Interviewer: The target is a PIN domain-containing protein from the Microgenomates group.

Target sequence: MDRVVLDTDTLIDYSKGYAPWIDTAMQTGSIRPVLPTIVIAEFFASKTLDDPYEIEVADRTFALFDRQDLTEPIAKTLGGLLRHKTYPVGAGTADLIIAATALSLQAPLATRNTAHFRSIPGLAFFPKVLP

Starting nanobody: QVQLQESGGGLVQPGGSLRLSCAASGFTVSDFAMGWFRQAPGKEREFVAASMSVGGRTNYADSVKGRFTISTDNAKNTVYLQMNSLNSGDTAVYYCAARMNLMLPLDDIGTYSYWGQGTQVTVSS

Backbone model:
Amino acid sequence: MDRVVLDTDTLIDYSKGYAPWIDTAMQTGSIRPVLPTIVIAEFFASKTLDDPYEIEVADRTFALFDRQDLTEPIAKTLGGLLRHKTYPVGAGTADLIIAATALSLQAPLATRNTAHFRSIPGLAFFPKVLP
Amino acid sequence: QVQLQESGGGLVQPGGSLRLSCAASGFTVSDFAMGWFRQAPGKEREFVAASMSVGGRTNYADSVKGRFTISTDNAKNTVYLQMNSLNSGDTAVYYCAARMNLMLPLDDIGTYSYWGQGTQVTVSS
């Protein structure tokens, strides 16, 4: 089963109906979307989640995904990125945690901003870019 | 494989009642947004009713409020549409629909991914 790590923009797109491939992937079992829990933190920073009903809907939605906490192995991978400074200038902590999650799971990252992550060695992208 | 199977359509007199059923397989109805839509001859498919288990949320088209009730039986993985006080404007093919995305408006036909084959409801004088 191929896993794909979602970034925050991808989850926001899904919430707005712009990423229907996620529903298809979960129903067919062709790809298993993975939601890093740091992405949940960024999504909850949205003002649209002040309403208790919106929070409950979001929580139910997150329960559909394979959620991935920042584990010790992922933290060590993140530490390697920070030590070698192999990330783009201005990359935020959340972006680096998301990238480290994808690297540690050996799974591609689904993002609209591949240029932002391109400098990170070994990071693959979904959909796959062919030569 | 996701499948939706409607049943319970038929011929009914004005003022009568019918209960439509939508048996689901390949997913759990309580995890999805479930909806009923209808299409009269020569018209576009239109929203009738929808529900999701989260928050017990339901939505009804204005033309059916107070007459139609959407409900679920989780043990049978089945969604129902109880239709009362039927009139000729209710004649249509009725479709059950489902989508996994819970964060989109319930009445937006374009967001539903899975559809049944439809069941004919005819209200004749």

Designer: Every structure and outcome here is predicted, and none is measured.

Interviewer: Would the binder hold more weakly or more strongly with phenylalanine 32 to tyrosine, glycine 55 to lysine and methionine 103 to threonine?

Designer: More weakly, the predictions say, with no reliable placement. In the starting design, our reference, Gly55 in CDR2 makes a backbone hydrogen bond to target Glu56, while Met103 in CDR3 nestles among target Tyr14, Ser15, Phe43, Val57 and Thr61. Threonine may underfill that pocket, but its effect isn't isolated.

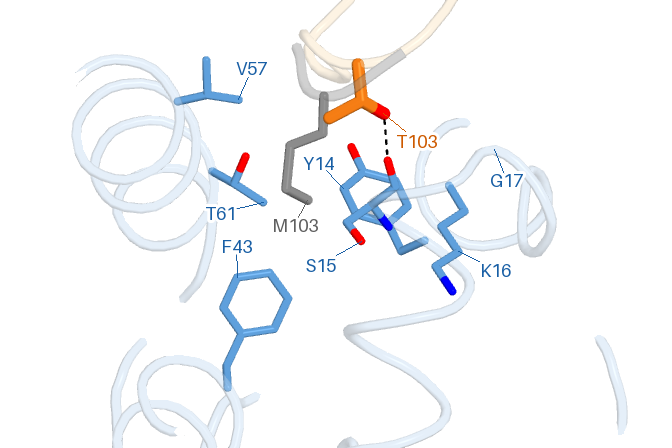
Methionine 103 to threonine, with the old side chain gray, the new one orange, and target residues including Tyr14, Phe43 and Val57 blue. Here and below, any dashes link polar atoms that lie close in one sampled model; the discussion ignores those that don't recur across predictions.

Interviewer: Do leucine 102 to isoleucine, leucine 104 to aspartate and tyrosine 114 to phenylalanine cost us anything?

Designer: Yes, predicted binding drops, and the pose becomes uncertain. These CDR3 residues originally meet target Arg60, Lys16 and Gly17, and Gln27, respectively. Aspartate might complement the lysine, but it gives up leucine's nonpolar surface.

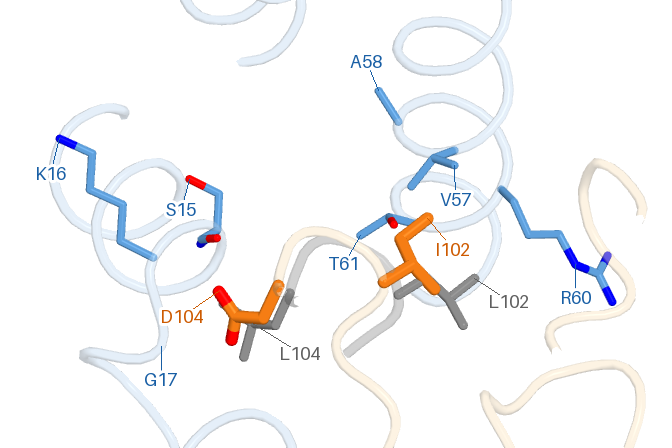
Leucine 102 to isoleucine and leucine 104 to aspartate, overlaid on the earlier pose near target Lys16, Gly17 and Arg60.

Interviewer: Do aspartate 31 to asparagine, phenylalanine 32 to glycine and tyrosine 114 to asparagine make it stick better?

Designer: Yes, modelled binding improves, and this becomes the reference. In CDR1, residue 31 trades a salt bridge with target Arg60 for packing against target Leu64. Residue 32 has no steady partner either way, and 114 loosens its contact with target Gln27. The salt bridge appears dispensable, though no single mutation earns the credit.

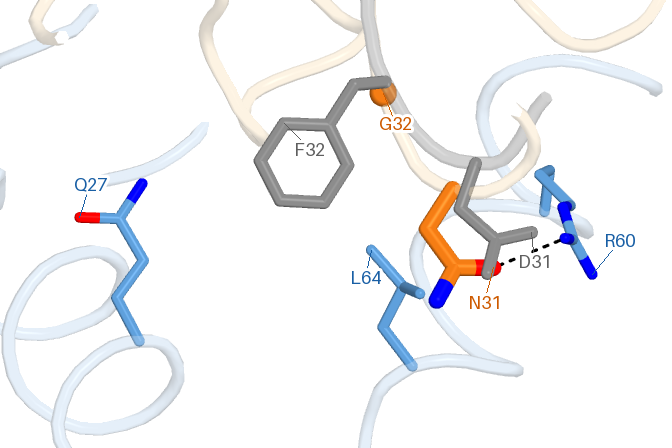
Aspartate 31 to asparagine and phenylalanine 32 to glycine, with target Gln27, Arg60 and Leu64.

Interviewer: What would you expect from asparagine 101 to aspartate, leucine 102 to phenylalanine and serine 113 to leucine?

Designer: Expect much weaker binding, without a trustworthy pose. The reference's Asn101 rests on target Tyr14 and hydrogen-bonds to its backbone, while Leu102 lies against target Arg60. Losing the amide's hydrogen-bond donor or adding a bulky ring could unsettle CDR3.

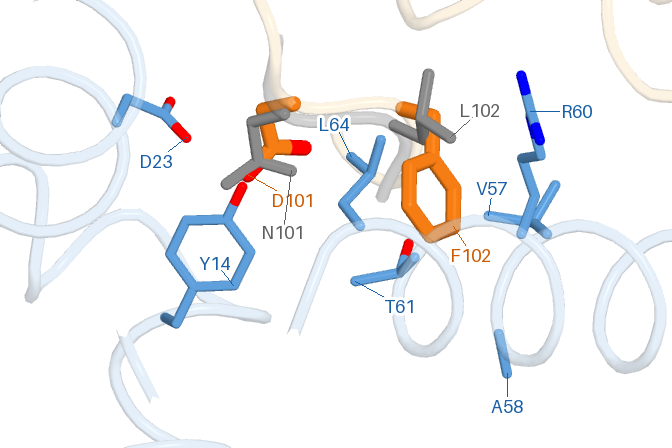
Asparagine 101 to aspartate and leucine 102 to phenylalanine, overlaid on the earlier pose near target Tyr14, Asp23 and Arg60.

Interviewer: Is asparagine 114 to tyrosine likely to be harmful?

Designer: No, it is predicted to be neutral, so the reference stays. Either side chain only grazes target Gln27, and a new backbone hydrogen bond from binder Gly26 to that residue brings no clear benefit.

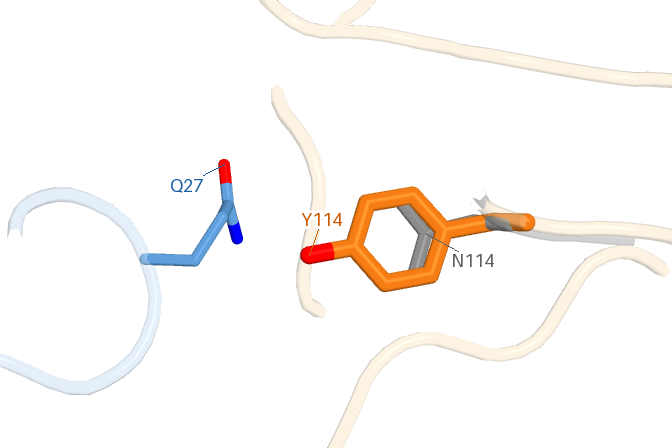
Asparagine 114 to tyrosine beside target Gln27.

Interviewer: How would you classify binding after methionine 52 to isoleucine, serine 113 to glycine and asparagine 114 to leucine?

Designer: Increased, as computed, and all three carry forward. Residue 52 still skims target Tyr53, 114 still skims target Gln27, and 113 loses its faint touch there. The contacts don't explain the gain.

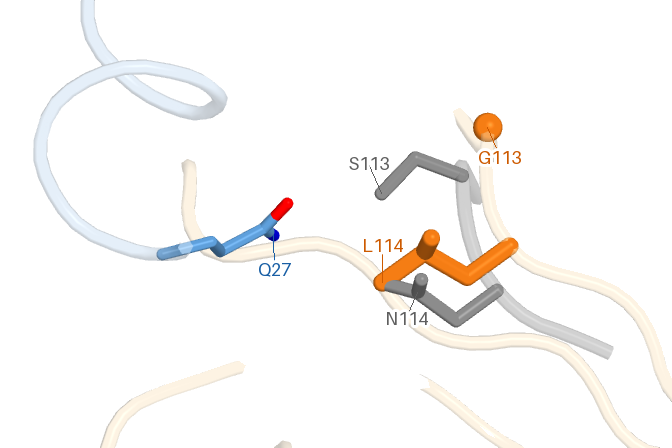
Asparagine 114 to leucine and serine 113 to glycine near target Gln27.

Interviewer: Would asparagine 31 to glutamine make binding weaker or stronger?

Designer: Probably neither; the predictions are roughly equal, and we keep Asn31. The longer amide has less contact with target Leu64, suggesting that close packing here matters little.

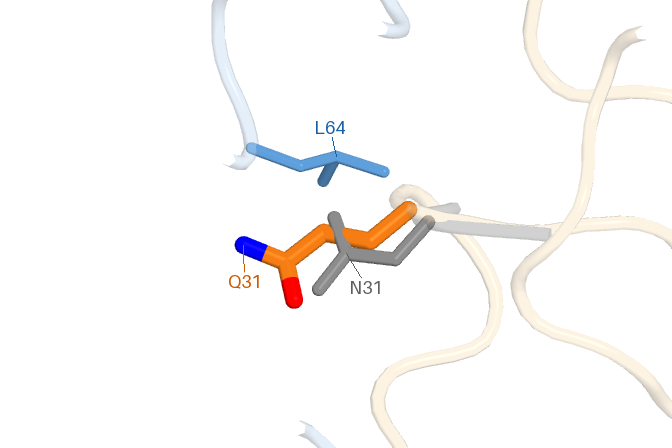
Asparagine 31 to glutamine beside target Leu64.

Interviewer: Does glycine 32 to tyrosine cost any binding?

Designer: No, it brings a large predicted gain and becomes the reference. Tyr32 only brushes target Gln27 and Leu64, but CDR3's contacts shift. Binder Met100 exchanges target Gln27 for Leu64, and binder Leu102 gains packing against target Val57 and a backbone hydrogen bond to Thr61. Binder Asn101 gives up a backbone hydrogen bond to target Asp23. The ring may help indirectly, by supporting CDR3.

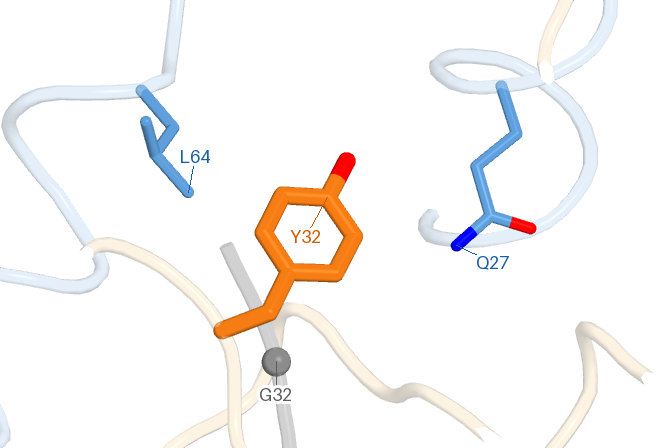
Glycine 32 to tyrosine with target Gln27 and Leu64.

Interviewer: Does it stick better with tyrosine 32 to glycine, asparagine 101 to glycine and leucine 102 to lysine?

Designer: No, predicted binding is far worse, and no convincing arrangement emerges. The candidate removes the helpful tyrosine and the side chain that meets target Tyr14. It also puts a positive charge where leucine meets target Val57 and Arg60. Any of these could contribute.

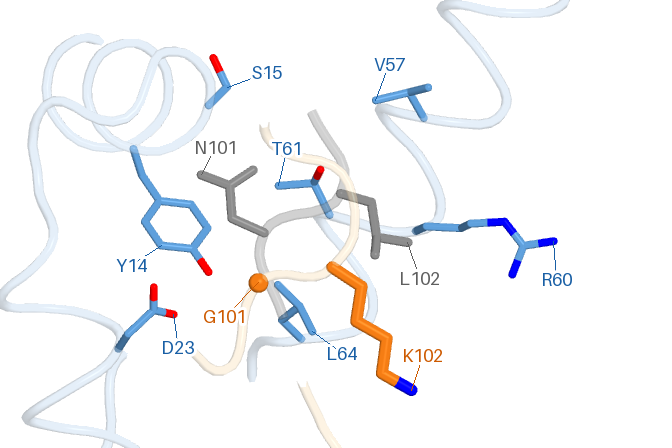
Asparagine 101 to glycine and leucine 102 to lysine near target Tyr14, Val57 and Arg60.

Interviewer: What should we expect from serine 30 to proline, asparagine 31 to aspartate and arginine 57 to histidine?

Designer: Expect roughly unchanged binding, so the reference stands. Each keeps its contact: 30 with target Arg60, 31 with target Leu64 and 57 with target Tyr53. Residue 30 hydrogen-bonds through its backbone, which may explain why proline can serve.

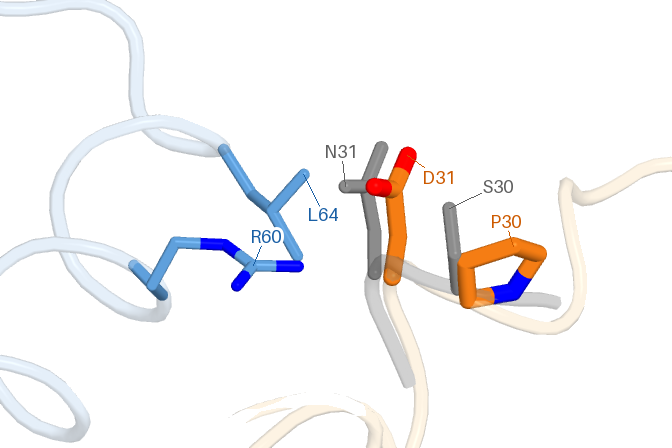
Asparagine 31 to aspartate and serine 30 to proline with target Arg60 and Leu64.

Interviewer: Are asparagine 31 to isoleucine, tyrosine 32 to tryptophan and arginine 57 to tyrosine likely to do harm?

Designer: Yes, the modelled loss is large. Binder Tyr57 packs against target Tyr53 and Glu56 and hydrogen-bonds to the backbone of Pro52, and binder Trp32 leans on target Gln27. But Ile31 leaves target Leu64, binder Val54 leaves target Tyr53, and binder Ser30 and Ser53 lose their hydrogen bonds to target Arg60. The new contacts apparently cannot repay those losses.

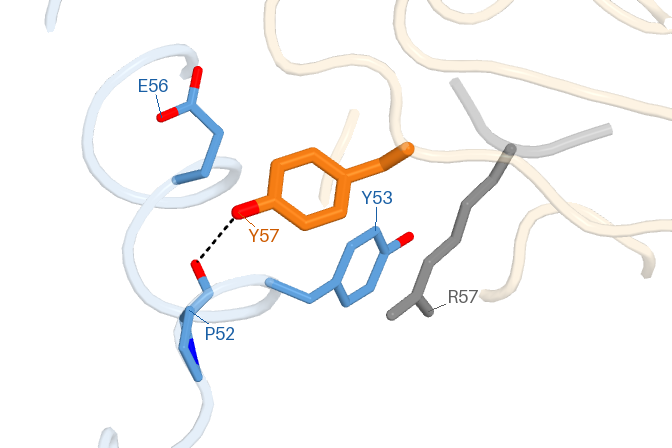
Arginine 57 to tyrosine with target Pro52, Tyr53 and Glu56.

Interviewer: Is binding increased, decreased or unchanged by valine 54 to methionine?

Designer: Sharply decreased, in the prediction. Val54 in CDR2 fits against target Tyr53, Glu56, Val57 and Arg60, all helical residues. Methionine keeps only Arg60, and binder Ser53 loses its hydrogen bond to that arginine. As this mutation comes alone, it suggests the site suits a compact, branched side chain.

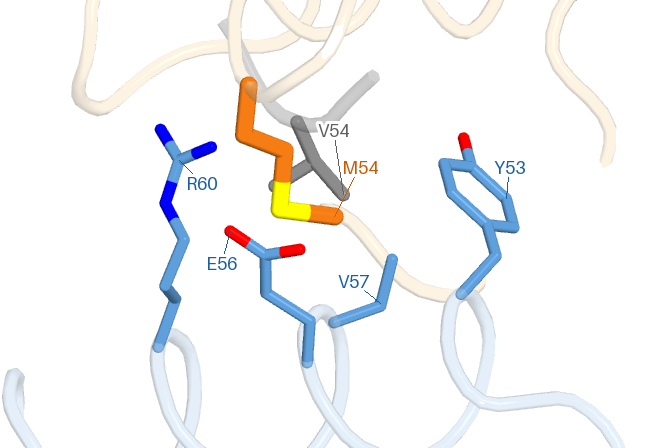
Valine 54 to methionine with target Tyr53, Glu56, Val57 and Arg60.

Interviewer: Would tyrosine 32 to arginine, isoleucine 109 to alanine and leucine 114 to tyrosine weaken or strengthen binding?

Designer: Weaken it greatly, by prediction, leaving the placement unresolved. Neither Ile109 nor Leu114 steadily touches the target in the reference. Replacing Tyr32 with a flexible, charged residue is a plausible cause, but effects within the binder from the other mutations remain possible.

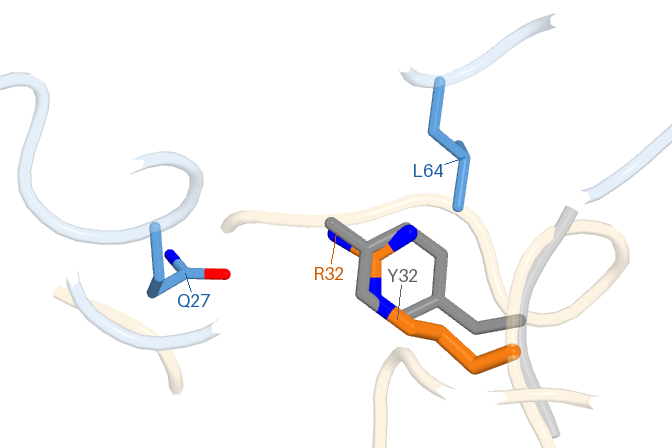
Tyrosine 32 to arginine near target Gln27 and Leu64.

Interviewer: Is there a cost to serine 53 to alanine, isoleucine 109 to leucine and leucine 114 to tyrosine?

Designer: Yes, a large one in computed binding. Alanine lacks serine's hydroxyl and loses the hydrogen bond to target Arg60. Residue 109 still has no steady partner, while Tyr114 gains packing against target Gln27. I suspect the missing bond, though it isn't tested alone.

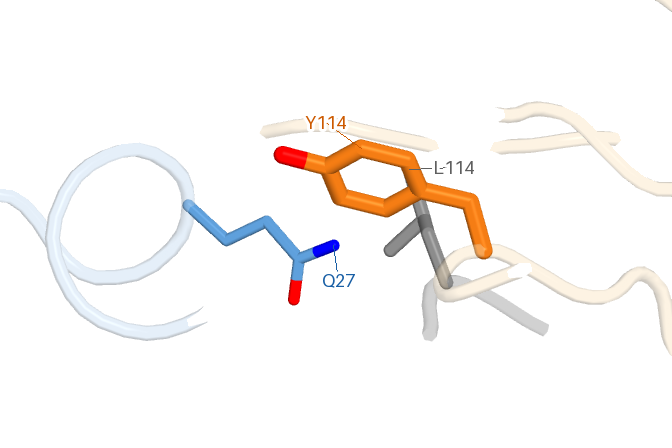
Leucine 114 to tyrosine beside target Gln27.

Interviewer: Do serine 30 to aspartate, arginine 99 to lysine and methionine 103 to phenylalanine improve the grip?

Designer: No, expected binding is far worse, despite a new salt bridge from Asp30 to target Arg60. Phe103 reaches target Phe43 but loses Tyr14 and Phe62, and Lys99 drops a faint contact with target Asp23. Binder Leu102 also loses target Val57 and the bond to Thr61. A rigid ring may fit this pocket less well than flexible methionine.

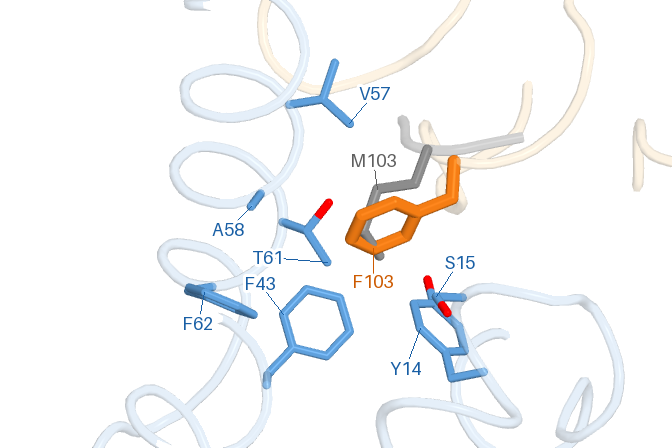
Methionine 103 to phenylalanine among target Tyr14, Phe43, Thr61 and Phe62.

Interviewer: What would you expect with arginine 57 to proline, arginine 99 to isoleucine and leucine 104 to methionine?

Designer: Expect much weaker binding. Pro57 adds target Glu56 and Leu102 adds target Leu64, but Met104 loses target Lys16 and Ile99 no longer grazes target Asp23. Binder Ser30 loses its bond to target Arg60, and binder Val54 parts from target Tyr53 and Glu56. Proline may distort CDR2, though the blame could be shared.

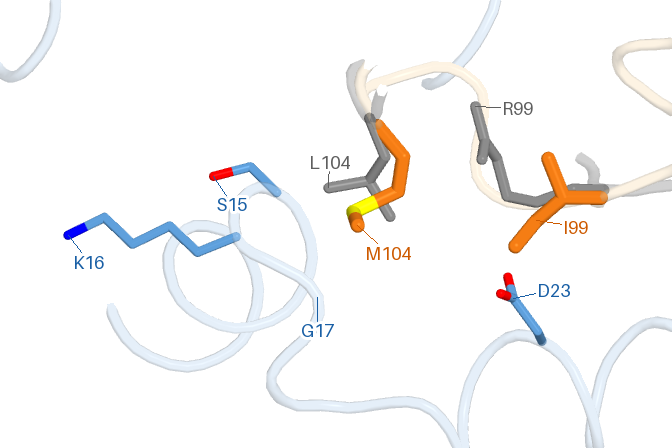
Leucine 104 to methionine and arginine 99 to isoleucine near target Lys16, Gly17 and Asp23.

Interviewer: Are serine 53 to glycine, arginine 99 to serine and leucine 102 to glutamine likely to be harmful?

Designer: Yes, they are predicted to be very harmful, and there is no dependable pose to inspect. Glycine removes the hydroxyl that engages target Arg60, and glutamine puts a polar group where leucine covers target Val57 and Arg60. Both could loosen the hold on that helix.

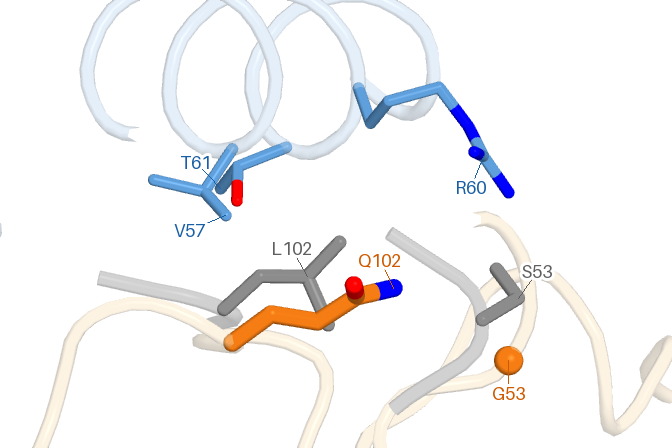
Leucine 102 to glutamine and serine 53 to glycine, overlaid on the earlier pose near target Val57, Arg60 and Thr61.

Interviewer: Which candidate is best overall?

Designer: The one made by glycine 32 to tyrosine, which is predicted to bind far better than the start. Relative to the starting nanobody, it carries aspartate 31 to asparagine, phenylalanine 32 to tyrosine, methionine 52 to isoleucine, serine 113 to glycine and tyrosine 114 to leucine.

Final sequence: QVQLQESGGGLVQPGGSLRLSCAASGFTVSNYAMGWFRQAPGKEREFVAASISVGGRTNYADSVKGRFTISTDNAKNTVYLQMNSLNSGDTAVYYCAARMNLMLPLDDIGTYGLWGQGTQVTVSS

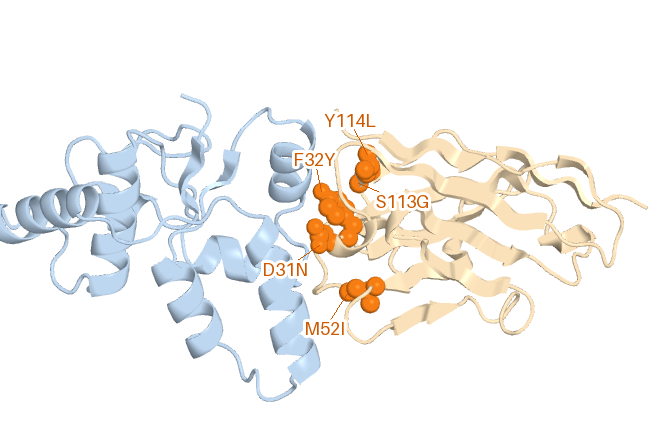
The whole final complex, with the target pale blue, the binder pale orange and side chains that differ from the start as orange spheres.

Interviewer: What does this target want from a binder?

Designer: The predictions favor a largely nonpolar CDR3 stretch: Met100 against target Met26, Leu64 and Phe65, Leu102 against target Val57 and Arg60, flexible Met103 between target Tyr14 and Phe62, and Leu104 over target Lys16 and Gly17. Within it, Asn101 supplies an amide for the backbone of target Tyr14. They also favor compact Val54 against the helix, the binder's Ser53 hydroxyl and residue 30 backbone holding target Arg60, and tyrosine at 32, probably as loop support.

Binder positions 30, 31, 57 and 114 tolerate some variation. The predictions argue against lengthening 54 to methionine and, less certainly because those mutations come in groups, against removing the hydroxyl at 53, replacing Met103, or adding charge at 101, 102 or 104. They don't reward extra contacts that come at the expense of this core.